Biochemist: The target is a Roadblock/LAMTOR2 domain-containing protein from Candida/Metschnikowiaceae.

Target sequence: MLQPKHISKTLSQVLSLAGQGPISASLLSKKGLPLATVLVPNLDISSDNLKVFSLLAINAFHQQTKAKSADLDDWAVMDVDGNLRTMVKRFSTEGGPKNLMYVVIFYLSGYEDGKAKAQLDVLTETLENELQGYVAA

Starting minibinder: NNNSKKISELEELEREIMKEIVDIIDREIRKVIEKAKKANDEEERRKVIKEVKMLYRLSAIVLRDADDDLVRMKKQLRKYMKILRKLLKEVSN

Folding the sequences together gives this model.
């Protein structure tokens, strides 16, 4: 069973209370559906919009990787608008191409992509270890 | 039997989340219709057009991914797409 409170605790590790880093993180299913989402408090940002943007981001990620003849990258970064950026990373819960899931983070455009990528990598590795074997083929 | 329960729980969770997303689309369609009525300049109109296009694509994605037995949800999504096409035409004129 997916443990929502534990996943949310893990996702929260990357959030910045001062807005100097990721402001939201989500675990997404293979279909891009947000199984768990966390958001920094006291920001005027709609969690509904973040769920919508996550689904759109996954769809765009799939179209990018499909257009390139190989799965060379397991991550992508995209602008949501002039002020908000999103980064998505793919991982597998069973070691290999089966049972893909995604981690999505959102951050303000002034935050460095390199720092965001490092945080996304650590978060994804943590979730990969915690969810190993979660979804059987 | 435990593997069957885990798969059923994930599928049920995904269905619940998909219903939540359809509810979000419904609310955002109602909001964008009101924004379209109040749009008085070109910049406001462009924002409405962008939002309508986004909601149309989102509705299409959810319709594509919805299980065949979710007949009522799929019918609603097709209705949303029809409304959004009409609104797009009206705002673009």
């Amino acid at each position: 069973m997916l443990q929502p409170k534990h996943i949310s605790k893990t996702l929260s590790q990357v959030l910045s209370l001062a807005g100097q880093g990721p402001i939201s993180a989500s675990l997404l299913s293979k279909k891009g559906l947000p199984l768990a989402t966390v958001l920094v408090p006291n920001l005027d940002i709609s969690s509904d919009n973040l769920k919508v943007f996550s689904l759109l981001a996954i769809n765009a990620f799939h179209q990018q990787t499909k257009a390139k003849s190989a799965d060379l990258d397991d991550w992508a970064v995209m602008d949501v608008d002039g002020n908000l950026r999103t980064m998505v990373k793919r991982f597998s819960t069973e070691g290999g191409p089966k049972n893909l899931m995604y981690v999505v983070i959102f951050y303000l455009s002034g935050y460095e992509d390199g720092k965001a990528k490092a945080q996304l990598d650590v978060l994804t590795e943590t979730l990969e270890n915690e969810l190993q074997g979660y979804v059987a083929a | 039997n435990n593997n069957s329960k885990k798969i059923s729980e994930l599928e049920e969770l995904e269905r619940e989340i998909m219903k939540e997303i359809v509810d979000i689309i419904d609310r955002e369609i109602r909001k964008v219709i009101e924004k379209a009525k109040k749009a008085n300049d070109e910049e406001e109109r462009r924002k409405v057009i962008k939002e309508v296009k986004m909601l149309y694509r989102l509705s299409a994605i959810v319709l594509r991914d919805a299980d065949d037995d979710l007949v009522r949800m799929k019918k609603q999504l097709r209705k949303y797409m029809k409304i959004l096409r009409k609104l797009l035409k009206e705002v673009s004129n």

Structural biologist: All structures and outcomes here are computed, not measured.

Biochemist: In the binder, M18 grazes the target's L33, M54 rests on its L56, R64 hydrogen-bonds to its N59, and D67 pairs with its K31. Do M18I, M54L, R64L and D67E improve recognition?

Structural biologist: No, predicted recognition worsens greatly, and no reliable pose emerges. Losing the N59 hydrogen bond may contribute, but the replacements cannot be judged separately.

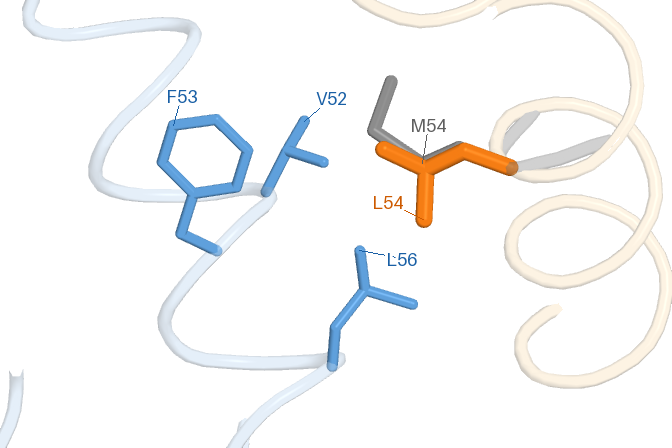
M54L overlaid on the parent's pose near target V52, F53 and L56, with the old side chain gray, the new one orange and target residues blue. Throughout, dashed lines are the polar contacts of just the one model drawn; the text counts only contacts that most of the models share.

Biochemist: On helix 1, E14 hydrogen-bonds to target S29. On helix 2, L58 and I61 meet the target around L55, and D65 brushes its K31. Which way would E14N, L58F, I61T and D65S move binding?

Structural biologist: Sharply downward in the prediction, with placement uncertain. Asparagine may be too short to reach S29, and phenylalanine may crowd the target's helix.

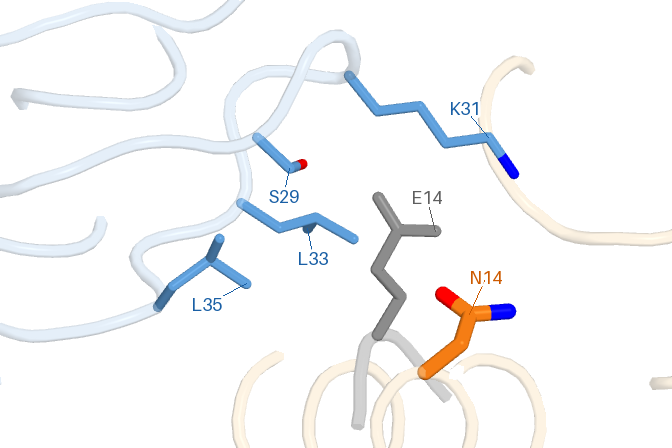
E14N overlaid on the parent's pose near target S29, K31, L33 and L35.

Biochemist: Would R30K and M54R be a step backward? R30 has no steady partner, while M54 lies against target L56.

Structural biologist: No, the prediction is more like standing still, so neither is kept. R54 touches target F53 and L56, suggesting that arginine's long carbon stem can substitute for methionine.

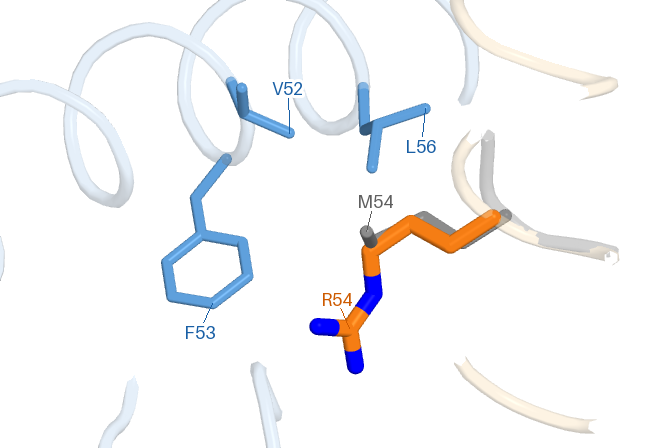
M54R beside target V52, F53 and L56.

Biochemist: Along helix 1, L10 and I17 share target L35, E14 bonds to target S29, and E20 forms a salt bridge with target K51. Do L10I, E14Q, I17V and E20D improve recognition?

Structural biologist: No, modelled recognition is far worse, without a trustworthy pose. Even conservative replacements alter reach, shape or charge, perhaps loosening several contacts at once.

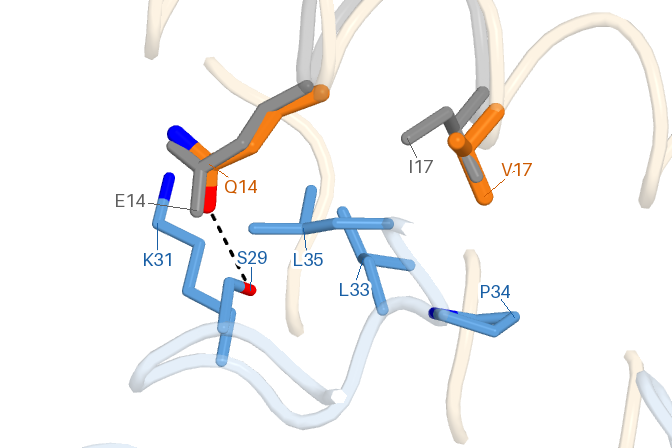
E14Q and I17V beside target S29, K31, L33, P34 and L35.

Biochemist: E9 touches target M1, while E14 and R64 bond to target S29 and N59. Where would E9F, E14K and R64I take binding?

Structural biologist: Far downward, as computed, with no clear docking. Lysine at 14 might be repelled by target K31, and isoleucine's side chain cannot hydrogen-bond.

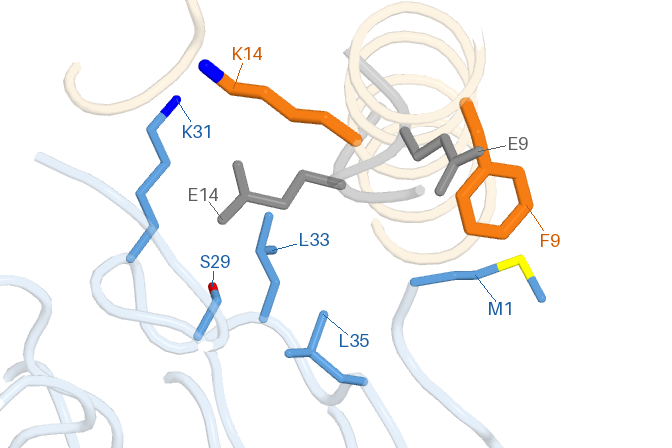
E14K and E9F overlaid on the parent's pose near target M1, S29, K31 and L33.

Biochemist: Would E9D, E20K and E28N set the binder back? E9 meets target M1, E20 pairs with target K51, and E28 lacks a regular contact.

Structural biologist: Yes, predicted binding worsens severely, and the pose is unresolved. E20K probably turns attraction to K51 into repulsion.

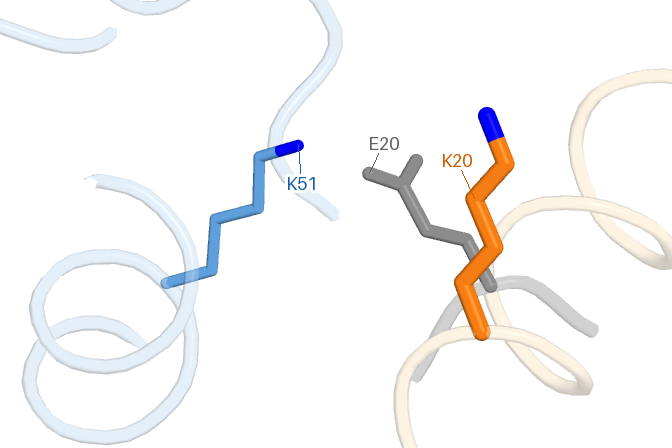
E20K beside target K51.

Biochemist: I17 covers target L33, P34 and L35, while R57 on helix 2 has no lasting partner. Do I17V and R57L improve recognition?

Structural biologist: Yes, predicted recognition improves, and this design becomes the parent. V17 gives up target L35, but L57 reaches target L56. Covering that hydrophobic side chain plausibly outweighs the loss.

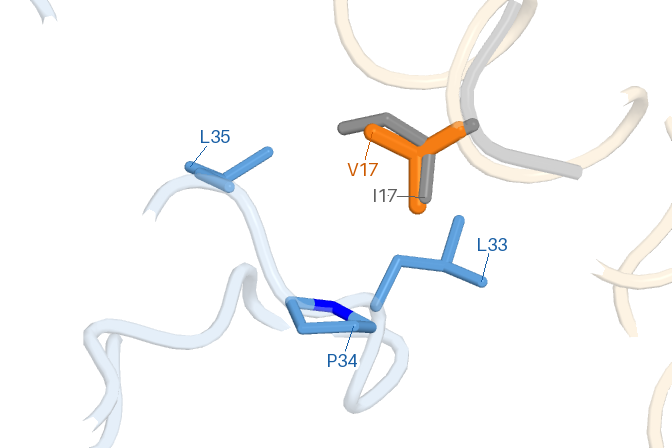
I17V beside target L33, P34 and L35.

Biochemist: In this parent, S4 has no steady contact, K6 bonds to the backbone of target G133, and L58 presses on target V52 and L55. Which way would S4L, K6G and L58A move binding?

Structural biologist: Upward, by prediction, and all three carry forward. G6 makes a backbone hydrogen bond to target Y134, A58 only skims the target, and L4 stays free. V17 regains target L35, so less bulk at 58 may let the helices settle better, though glycine could also be responsible.

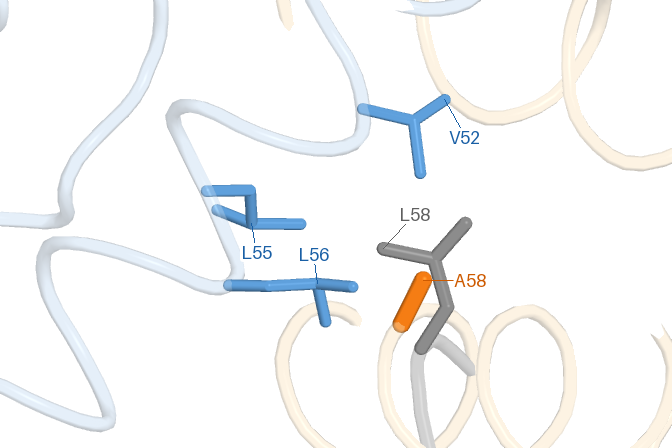
L58A beside target V52, L55 and L56.

Biochemist: Would N3M, E14L, E20I and K50I be a step backward? N3 is unengaged, the glutamates hold target S29 and K51, and K50 grazes target V80 and D81.

Structural biologist: Yes, a large one in the model. The binder docks differently, with L14 against target H62 and I20 brushing target K31 and L55. The glutamates' polar contacts may help specify the parent's orientation.

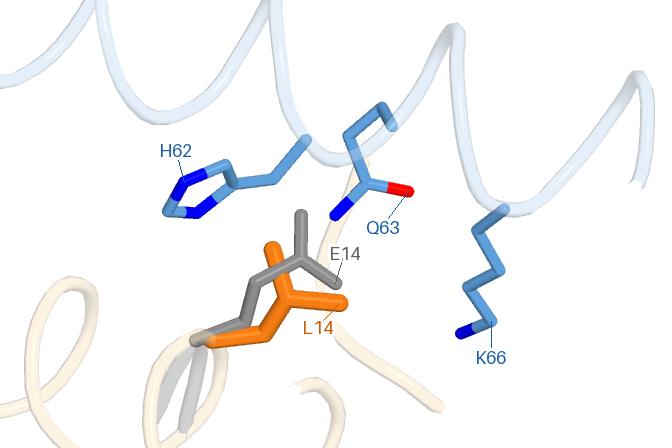
E14L near target H62, Q63 and K66, with the parent overlaid on the new pose.

Biochemist: L10 lies on target L35, E20 pairs with target K51, and V62 brushes target L55. Do L10R, E20K and V62N improve recognition?

Structural biologist: No, computed recognition falls steeply, leaving no dependable pose. Likely problems are a charge against hydrophobic L35 and a lysine facing K51.

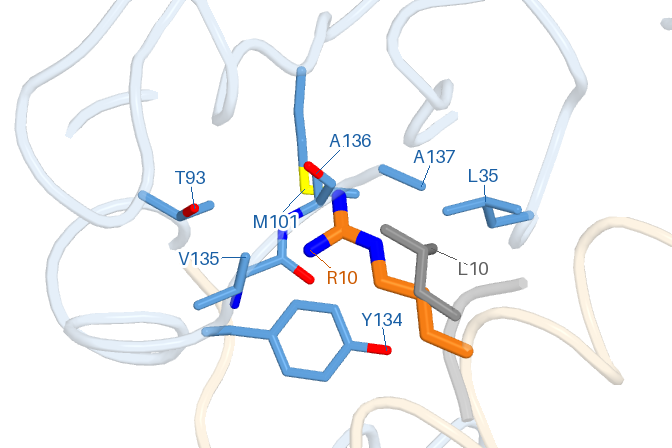
L10R overlaid on the parent's pose near target L35, M101 and Y134.

Biochemist: L13 touches target L2 and L35, E14 and M18 share target L33, and I61 spans target L55, L56 and N59. In what direction would L13P, E14R, M18A and I61L move binding?

Structural biologist: Strongly downward in the prediction, with no settled arrangement. Proline may disrupt helix 1, right beside the charge reversal at 14.

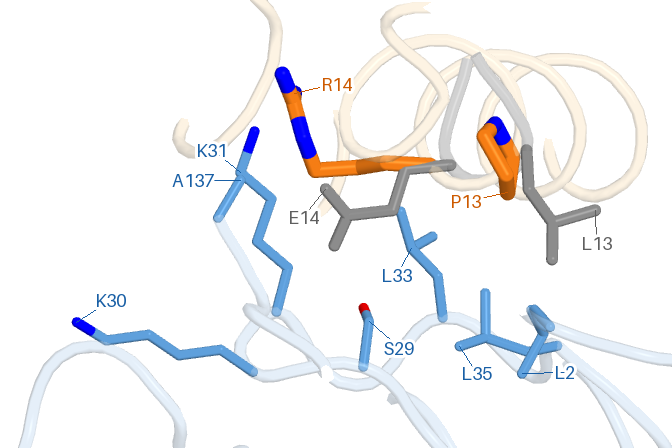
E14R and L13P overlaid on the parent's pose near target L2, S29, K31, L33 and L35.

Biochemist: Would V52I, V62L and M73L be a setback? The binder's V52 and its helix 3 residue M73 lack steady contacts, and V62 just reaches target L55.

Structural biologist: No, expected binding is about the same, and the parent stays. L62 sits more fully on L55, apparently to little benefit.

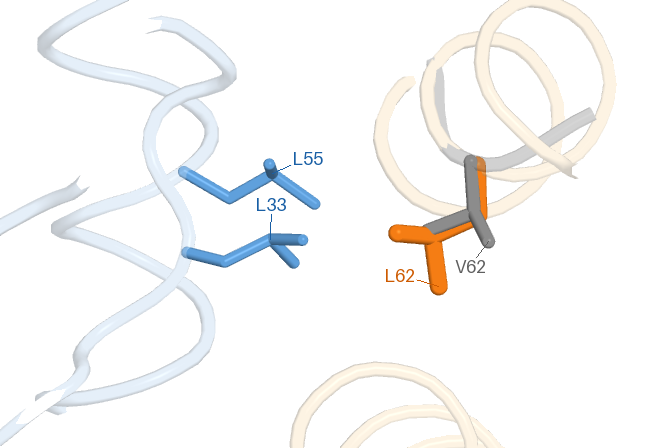
V62L beside target L33 and L55.

Biochemist: L13 meets target L2 and L35, E28 sits near the like-charged target D48, and I61 covers target L55, L56 and N59. Do L13A, E28D and I61V improve recognition?

Structural biologist: No, predicted recognition is essentially unaffected, and none is kept. A13 grazes L35, D28 grazes target N49, and V61 retains L55 and N59. A restored salt bridge from D67 to target K31 may offset the lost packing.

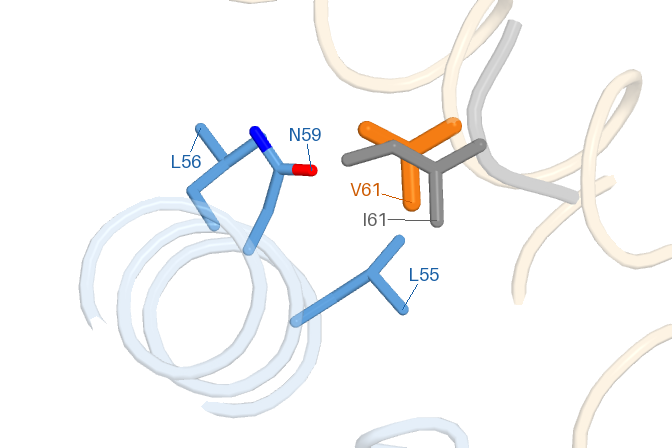
I61V beside target L55, L56 and N59.

Biochemist: I7 and L10 touch target V135 and L35, R27 pairs with target D48, and R64 bonds to target N59. Where would I7L, L10P, R27N and R64L take binding?

Structural biologist: Downward, as modelled. P10 touches target Y134, but the other three lose their partners. Removing both arginines' polar contacts is a plausible cause.

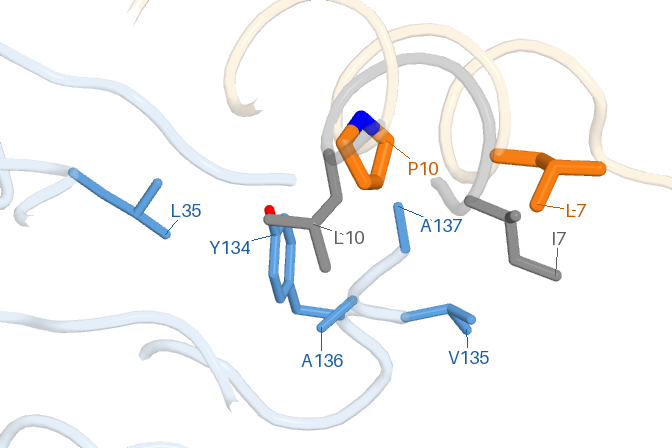
L10P and I7L beside target L35, Y134 and V135.

Biochemist: Would E14L, I21Y and A58L be a step backward? E14 bonds to target S29, I21 lies against target P34 and K51, and A58 skims target V52, L55 and L56.

Structural biologist: Yes, predicted binding is much worse, with no credible pose. Leucine cannot keep the S29 bond, and added bulk at 21 and 58 may crowd the interface.

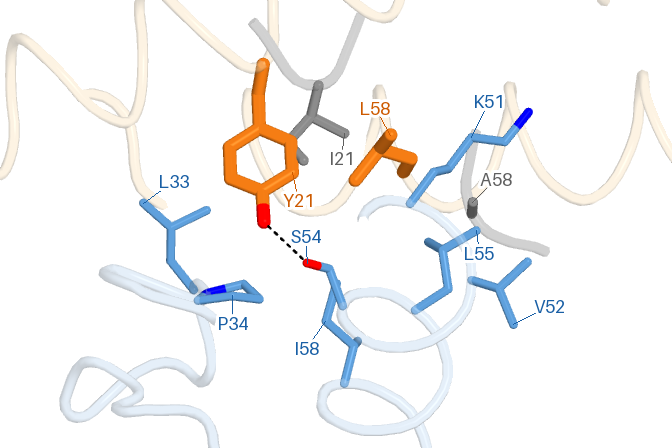
I21Y and A58L beside target P34, K51, V52 and L55.

Biochemist: E9 touches target M1, L57 covers target L56, V62 brushes target L55, and L77 has no steady partner. Do E9P, L57E, V62L and L77F improve recognition?

Structural biologist: No, modelled recognition worsens. P9 loses M1, L62 meets L55, and E57 still touches L56. A charge probably suits that hydrophobic spot poorly, and proline may also disturb helix 1.

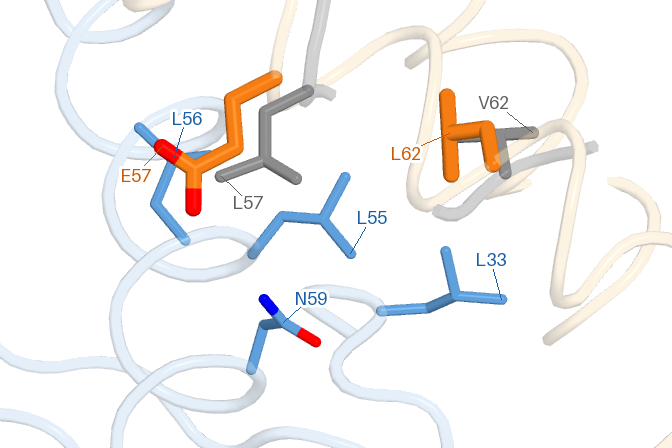
L57E and V62L beside target L33, L55, L56 and N59.

Biochemist: V17 spans target L33, P34 and L35, M54 rests on target F53 and L56, and binder K47 and V52 are unengaged. Which way would V17A, K47A, V52I and M54R move binding?

Structural biologist: Upward in the prediction, making this the parent. A17 keeps only L33, while R54 preserves methionine's packing and adds a salt bridge to target D81. That bridge, absent when M54R appeared earlier, may explain the gain, though the replacement is not isolated.

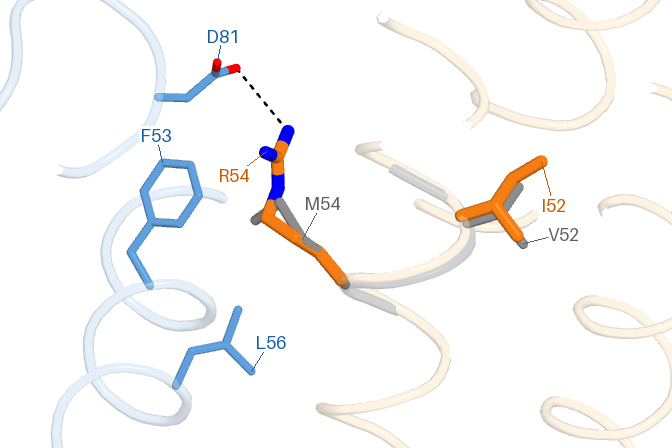
M54R and V52I with target F53, L56 and D81.

Biochemist: Would E14Y, K50R and D67S set the binder back? E14 bonds to target S29, K50 now pairs with target D81, and the loop residue D67 grazes target K31.

Structural biologist: Yes, computed binding worsens greatly. The pose shifts, with Y14 on target N59, R50 paired with target D44, and S67 free. Tyrosine may not fit the glutamate's site.

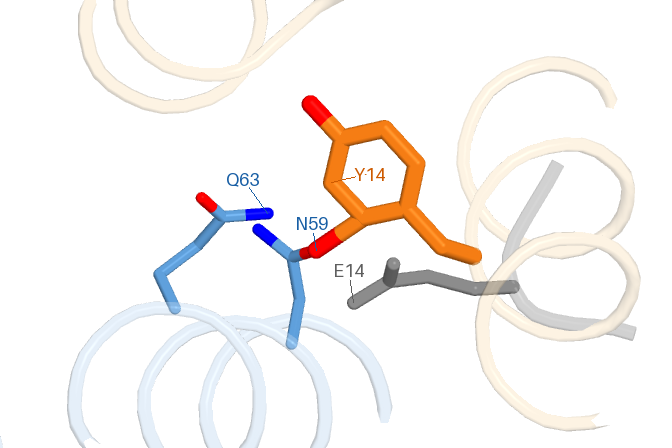
E14Y near target N59 and Q63, with the parent overlaid on the new pose.

Biochemist: R27 pairs with target D48, with E28 nearby, while A58 skims the target's helix and I61 meets its L55 and N59. Do R27P, E28D, A58L and I61E improve recognition?

Structural biologist: No, predicted recognition is far poorer, and placement is uncertain. Proline removes the salt bridge and may kink the helix, while E61 would bring charge against L55.

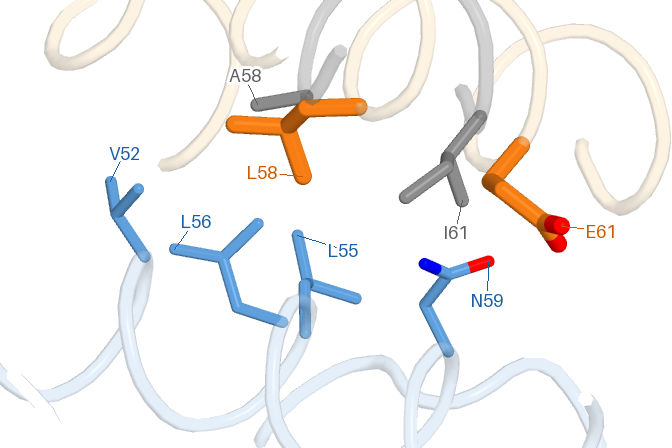
I61E and A58L overlaid on the parent's pose near target V52, L55, L56 and N59.

Biochemist: Which design comes out best overall?

Structural biologist: The one carrying S4L, K6G, I17A, K47A, V52I, M54R, R57L and L58A relative to the start. Its predicted binding is far better, and its interface is modelled with confidence.

Final sequence: NNNLKGISELEELEREAMKEIVDIIDREIRKVIEKAKKANDEEERRAVIKEIKRLYLASAIVLRDADDDLVRMKKQLRKYMKILRKLLKEVSN

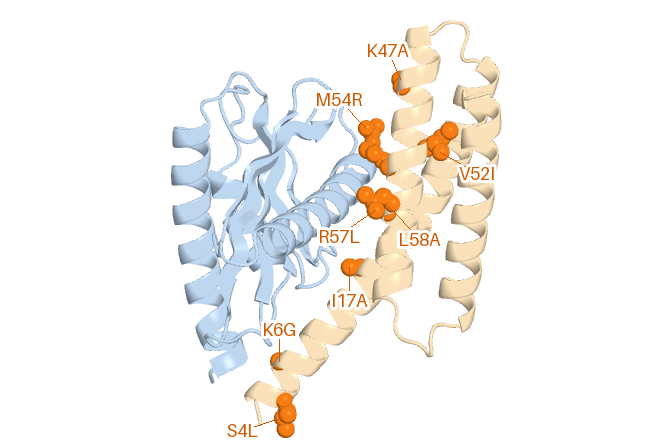
The final complex, with the target pale blue, the binder pale orange and side chains that differ from the start as orange spheres.

Biochemist: What does this target want from a binder?

Structural biologist: The predictions favor two helices presenting a hydrophobic face edged with matching polar groups. On helix 1, they favor glutamate at 14 for target S29, glutamate at 20 for target K51, and arginine at 27 for target D48. Every design replacing one of these fares worse, though always with other replacements present. Nonpolar residues at 10, 13, 17, 18 and 21 cover the target around L2, L33 and V52, and 17 can be small.

On helix 2, they favor leucine at 57 for target L56, alanine at 58, and isoleucine or valine at 61 for target L55 and N59. Arginine at 54 can lie across target F53 and L56 while joining K50 in pairing with target D81.

The predictions argue against prolines in helix 1, positive charge at 14 or 20, charged residues at 10, 57 or 61, and extra bulk at 21 and 58, each warning being inferred from replacements made in combination.